Researcher: The target is the bacterial transcriptional modulator of MazE/toxin MazF.

Target sequence: MRNAGDVVLFRFPQADLAEGKLRPALLLGKLPGEFDDWLTCMVSSQTRHYLPDFDEIVQEGDPDFARSGLKLESVIRVGRLAVIEGDHLLGEVGRITDERLKRIKRHLADWVLE

Starting minibinder sequence: GEKATISLIKQLAEGAPDYNKAAAENVILIAFNLLKNGGLSKELTEKYRKKIYAAGLKEGITEKTIKELEKKAQ

Here is the predicted structure of the unmutated complex.
Amino acid sequence: MRNAGDVVLFRFPQADLAEGKLRPALLLGKLPGEFDDWLTCMVSSQTRHYLPDFDEIVQEGDPDFARSGLKLESVIRVGRLAVIEGDHLLGEVGRITDERLKRIKRHLADWVLE
Amino acid sequence: GEKATISLIKQLAEGAPDYNKAAAENVILIAFNLLKNGGLSKELTEKYRKKIYAAGLKEGITEKTIKELEKKAQ
């Protein structure tokens, strides 16, 4: 069972590797229609790419750090979107707060409407 | 396929991607799901089942809980 706000592992294809690499992603929502497709955004421990007032950082002092499943301070790259089919979503490792999810959706929506 | 399944299980058993202890049981469950659906021979299935158990024990998960996660796997 998948929900918006879940931090999931997915199979990231690599052009040079047949097996792919596991990566975390944040589920933003299931796409409308009959297919099991999910809009996601990138989660990365490389926090140098953080965009203030747009991205989110999940850090040790935050209420959702432990429950997010993330080991390290991580950036949620709100503009690094991908649609991932459900067969490539391997399972959840945690989730963020509903408040953080609402902020992410707000920033994404405001940006798209500009 | 078989080779992709083994690669993914190895990545999970080695702690990649990095996850915290709160996620450890979820990661072990993911690994068992991959194993159950991977189409491996009986020999390879048992080999990687043992690696998943070792990974869970390394994370501090009791053998009882790992057995429960294995039964839960789909």

Modeller: All structures and effects on binding discussed here are inferred by computation, not measured.

Researcher: What happens with Gly15 to Met, in the binder's first helix?

Modeller: This variant outperforms the starting design in silico and becomes the current lead. Glycine has no side chain and makes no consistent contact with the target, whereas methionine rests against the target's Leu9 and Leu22. Its flexible, nonpolar chain probably helps by covering those leucines. Elsewhere, the binder's Ala4 now meets the target's Glu19, and the binder's Asn26 meets the target's Val93.

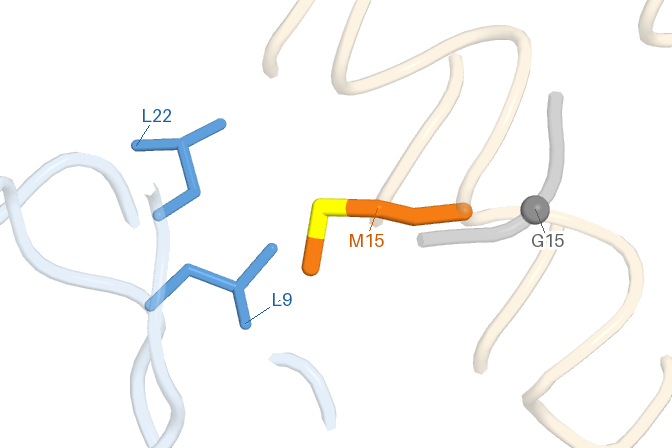
Gly15 to Met, with the old residue in gray, the new side chain in orange and the target's Leu9 and Leu22 in blue. Throughout, dashed lines are the polar contacts of just the one model drawn; a bond that most other predictions lack is treated as absent in the text.

Researcher: How does Ala23 to Leu fare, in the binder's second helix?

Modeller: It underperforms the current lead by a wide margin in silico, so alanine stays. Ala23 sits against the target's Gly69 and Val93. With leucine, the binder cannot be placed reliably on the target, which leaves no new contacts to interpret. A plausible inference is that the space is too tight for a large, branched side chain.

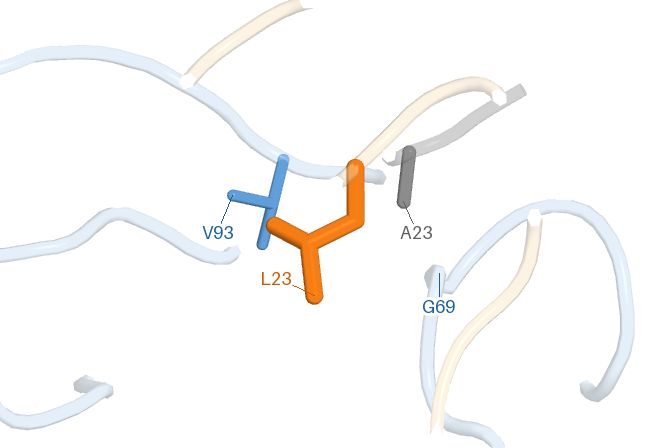
Ala23 to Leu, overlaid on the earlier design's pose, with the target's Gly69 and Val93.

Researcher: And Leu8 to Asp, in the binder's first helix?

Modeller: In silico it outperforms the current lead and takes its place, carrying Met15 along. Leucine offers only nonpolar contact with the target's Leu22. Aspartate keeps a contact there and adds a salt bridge to the target's Arg11, and that pairing of opposite charges likely explains the gain. The binder's Asn26 also gains a hydrogen bond to the backbone of the target's Val93, while the binder's Ala4 loses its contact.

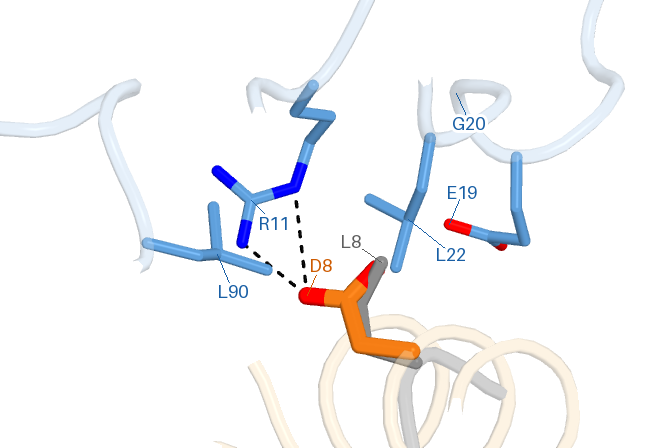
Leu8 to Asp, with the target's Arg11, Leu22 and Leu90.

Researcher: What about Ile30 to Glu, in the binder's second helix?

Modeller: That mutation underperforms in silico and is left out. Isoleucine lies against Leu90 and Gly91 on a target strand, and glutamate keeps only the Gly91 contact. A charged group seems poorly suited to this nonpolar spot. The binder's Asn26 also loses its hold on the target's Val93. New contacts appear, including a salt bridge from the binder's Glu59 to the target's Lys71, but evidently they do not compensate.

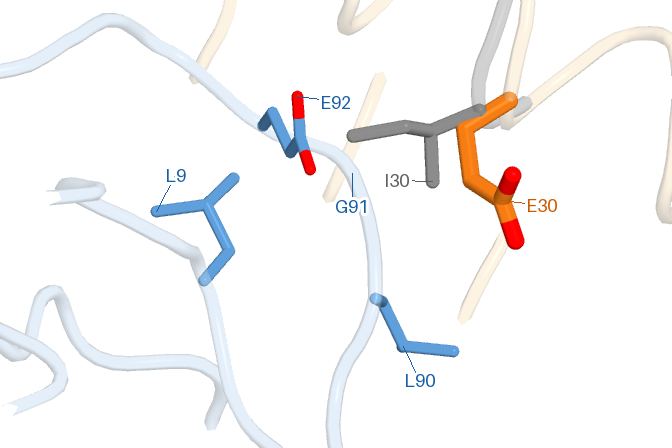
Ile30 to Glu, with the target's Leu9, Leu90, Gly91 and Glu92.

Researcher: What does Gln11 to Gly do in the binder's first helix?

Modeller: The variant greatly underperforms the current lead in silico, and Gln11 is retained. Glutamine hydrogen-bonds to the backbone of the target's Gly20 and Leu22 while also leaning on Leu22. Glycine loses those bonds and only grazes the leucine. Removing this polar anchor is the likely cause, and glycine's flexibility may also loosen the helix.

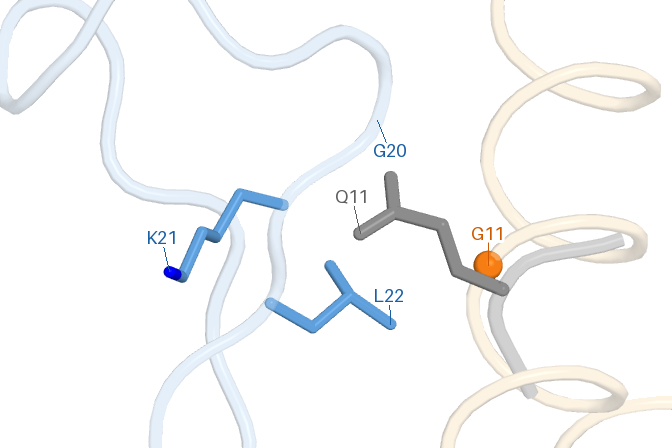
Gln11 to Gly, beside the target's Gly20, Lys21 and Leu22.

Researcher: In the loop between those binder helices, how does Asn20 to Tyr compare?

Modeller: It underperforms heavily in silico, leaving the current lead in place. Asparagine hydrogen-bonds to the backbone of the target's Ala66 and nestles against the target's Gly69, where the two main chains share a hydrogen bond. Tyrosine trades these interactions for packing against the target's Phe65 and Ala66, and the binder shifts. Its Pro17 loses a backbone hydrogen bond to the target's Lys71, and its Tyr19 leaves the target's Val93. The ring is probably too bulky to preserve the loop's fit.

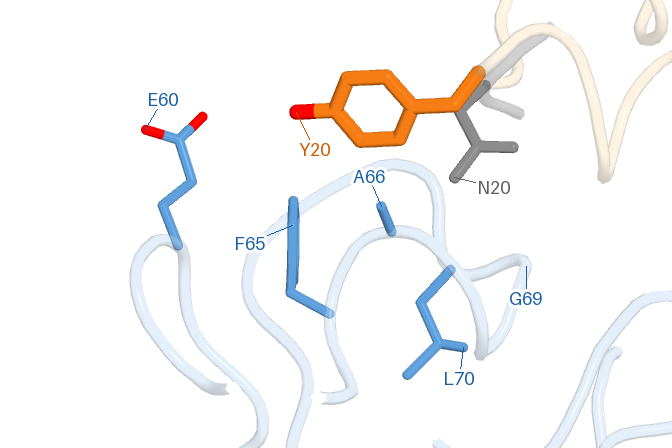
Asn20 to Tyr, with the target's Phe65, Ala66, Gly69 and Leu70.

Researcher: What is the result of Ala23 to Gly, in the binder's second helix?

Modeller: This variant strongly outperforms in silico and becomes the current lead, with Asp8 and Met15 retained. Alanine presses against the target's Gly69 and Val93, whereas glycine hardly reaches them. The added contacts lie elsewhere: the binder's Asp8 meets the target's Leu90, its Tyr19 meets the target's Gly69, and its Asn20 hydrogen-bonds to the backbone of the target's Leu70. Removing a methyl group may let the surrounding residues settle closer, which also fits the result with leucine here.

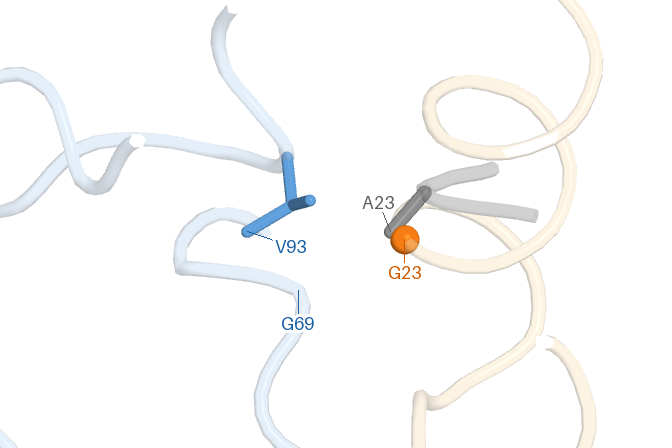
Ala23 to Gly, facing the target's Gly69 and Val93.

Researcher: How about Lys3 to Arg, near the start of the binder's first helix?

Modeller: In silico, it underperforms the current lead by a large margin, so lysine remains. Lys3 only brushes the target's Glu19, and the arginine variant has no dependable predicted placement. Both side chains are positively charged, and the contacts do not explain so large an effect.

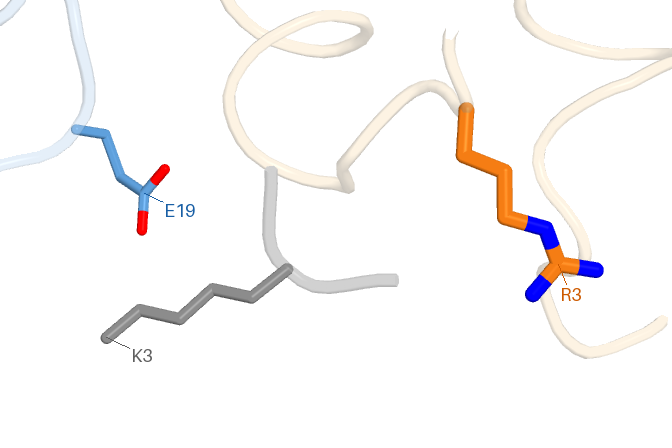
Lys3 to Arg, overlaid on the earlier design's pose, with the target's Glu19.

Researcher: What follows from Asn26 to Phe, in the binder's second helix?

Modeller: The mutation underperforms in silico and is not carried forward. Asparagine both touches the target's Val93 and hydrogen-bonds to its backbone. Phenylalanine lies against the target's Glu92 and Val93 but cannot make that bond, and the binder's Asp8 loses contact with the target's Leu90. This stretch of strand appears to favor a polar partner for its backbone over extra nonpolar surface.

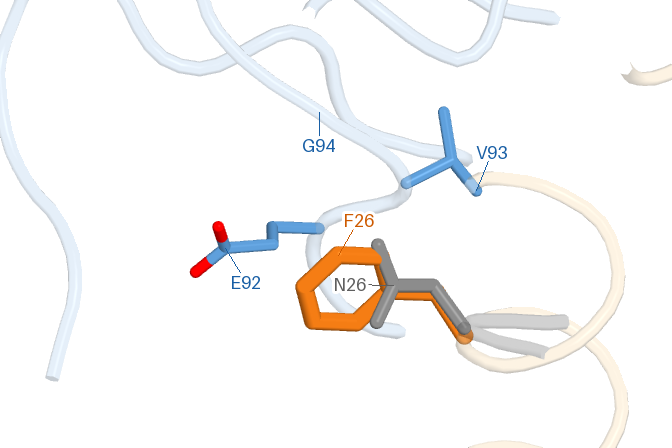
Asn26 to Phe, alongside the target's Glu92, Val93 and Gly94.

Researcher: And Tyr19 to Phe, in the binder's loop?

Modeller: It roughly matches the current lead in silico, and tyrosine stays. Either ring rests on the target's Gly69 and Val93. Phenylalanine lacks only tyrosine's hydroxyl group, so that group seems to add little to predicted binding.

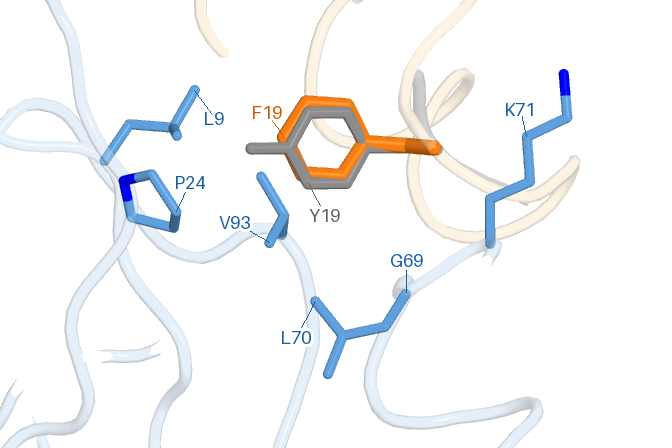
Tyr19 to Phe, with target residues including Leu9, Gly69 and Val93.

Researcher: Where does Ile30 to Ser, in the binder's second helix, rank?

Modeller: It underperforms sharply in silico, so the current lead keeps isoleucine. Serine forms a hydrogen bond to the backbone of the target's Glu92 but gives up the packing against the target's Leu90 and Gly91. Taken with the glutamate variant, this suggests that the position needs nonpolar bulk, and that a new hydrogen bond is not enough to replace it.

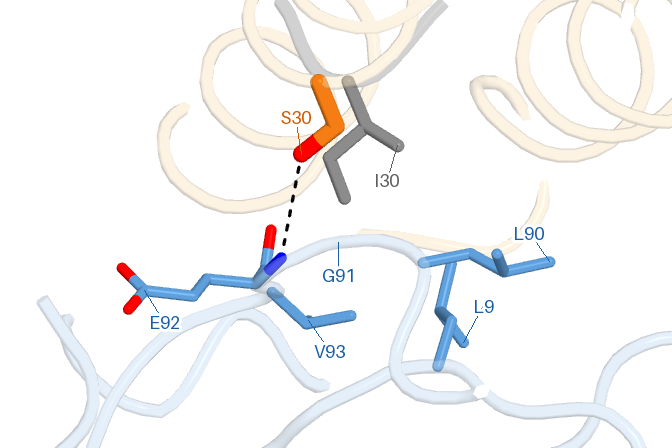
Ile30 to Ser, with the target's Leu90, Gly91, Glu92 and Val93.

Researcher: What happens with Asn20 to Gln, in the binder's loop?

Modeller: The variant greatly underperforms the current lead in silico and is set aside. Glutamine preserves the hydrogen bonds with the target's Gly69 and Leu70, but bonds to the backbone of the target's Phe65 in place of Ala66, and also touches the target's Lys71. Such similar contacts do not readily account for the size of the drop. Since tyrosine is disfavored too, the site may depend on asparagine's short reach.

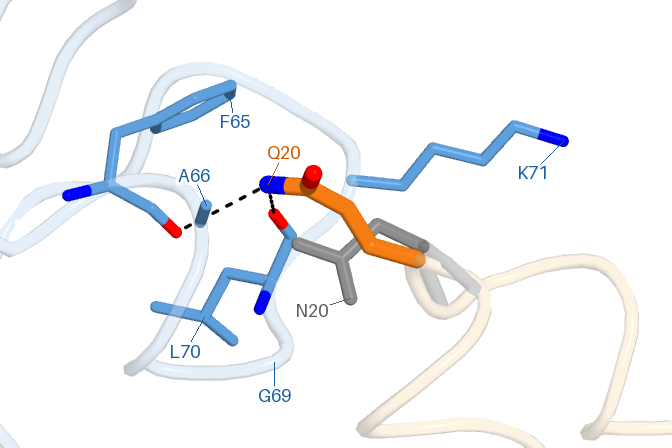
Asn20 to Gln, with the target's Phe65, Ala66, Gly69, Leu70 and Lys71.

Researcher: How does Met15 to Phe do, in the binder's first helix?

Modeller: By a wide margin, it underperforms in silico, and Met15 is kept. Methionine spans the target's Leu9 and Leu22, while phenylalanine contacts only Leu22. Both are hydrophobic, so shape is the likelier issue: a flexible chain can apparently reach both leucines in a way that neither a rigid ring nor glycine does.

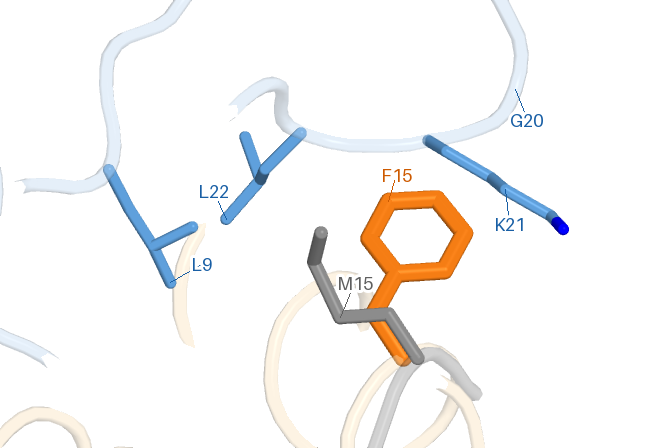
Met15 to Phe, with the target's Leu9, Gly20, Lys21 and Leu22.

Researcher: What about Asp18 to Glu, at the end of the binder's first helix?

Modeller: The variant is about level with the current lead in silico, so aspartate remains. Both residues make only glancing contact with the target's Lys71. The charge is unchanged, and the extra length probably matters little at the edge of the interface.

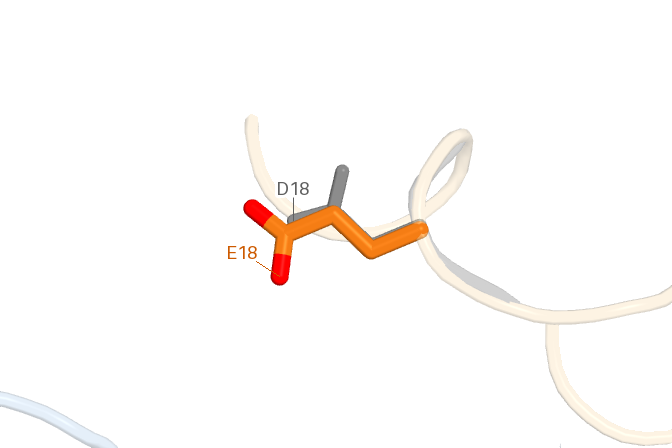
Asp18 to Glu, with no target residue near enough to be drawn.

Researcher: What does Tyr19 to Asn do in the binder's loop?

Modeller: It underperforms severely in silico, and the current lead stands. Tyrosine covers the target's Gly69 and Val93, but with asparagine the predictions give no trustworthy arrangement of the complex. Given that phenylalanine is tolerated, loss of the large, mostly nonpolar ring is a reasonable explanation.

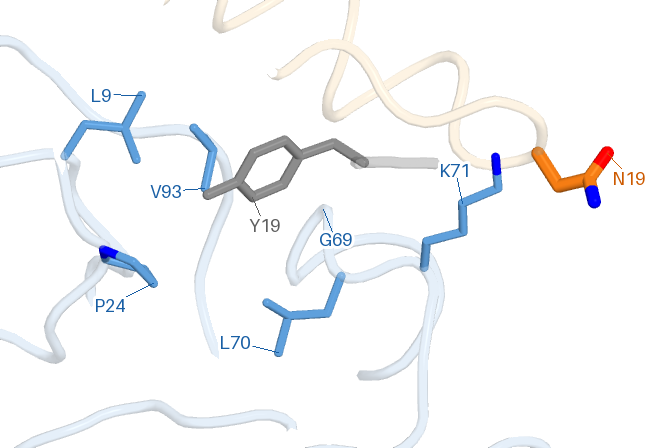
Tyr19 to Asn, overlaid on the earlier design's pose, with target residues including Gly69 and Val93.

Researcher: And Tyr19 to His, at the same binder position?

Modeller: In silico this mutation heavily underperforms the current lead, so tyrosine is retained. Histidine keeps the contact with the target's Val93 but loses the one with Gly69. Its ring is smaller and more polar than that of tyrosine or phenylalanine, which suggests that being aromatic is not sufficient here.

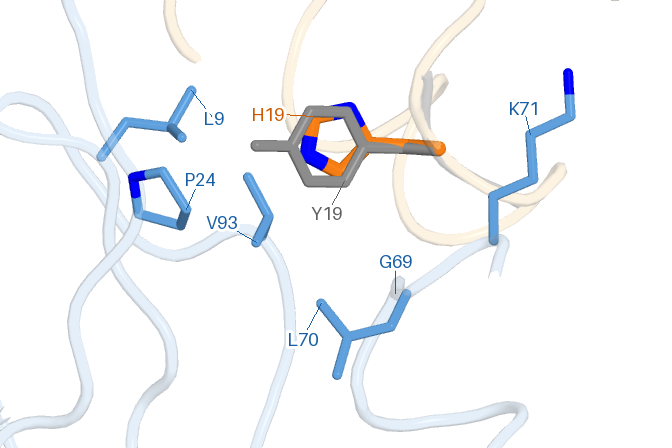
Tyr19 to His, with the target's Pro24, Gly69, Leu70 and Val93.

Researcher: Which design ranks highest overall?

Modeller: The one combining Leu8 to Asp, Gly15 to Met and Ala23 to Gly. It far outperforms the starting design in silico, and its interface is predicted with confidence.

Final minibinder sequence: GEKATISDIKQLAEMAPDYNKAGAENVILIAFNLLKNGGLSKELTEKYRKKIYAAGLKEGITEKTIKELEKKAQ

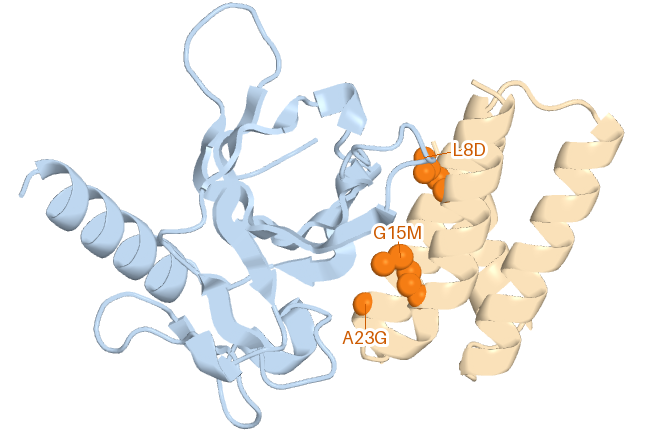
The final complex, with the target in pale blue, the binder in pale orange and the mutated binder positions 8, 15 and 23 as orange spheres.

Researcher: What does this target want from a binder?

Modeller: The predictions favor well-fitted nonpolar contacts alongside hydrogen bonds to the target's backbone. On the binder's first helix, that means aspartate at position 8 to pair with the target's Arg11, glutamine at 11 to bond with the target's Gly20 and Leu22, and flexible methionine at 15 across the target's Leu9 and Leu22. In the binder's loop, they favor tyrosine or phenylalanine at 19 and asparagine at 20, against the target's Gly69 region. On its second helix, they favor glycine at 23, apparently for close approach, asparagine at 26 for the backbone of the target's Val93, and isoleucine at 30 over the target's Leu90 and Gly91.

In the binder, the predictions argue against added bulk at 20 or 23, a rigid ring at 15, smaller polar residues at 19, polar or charged ones at 30, and removing the hydrogen-bonding amides at 11 or 26. Even conservative swaps deserve caution, since glutamine at 20 and arginine at 3 both carry a large predicted cost.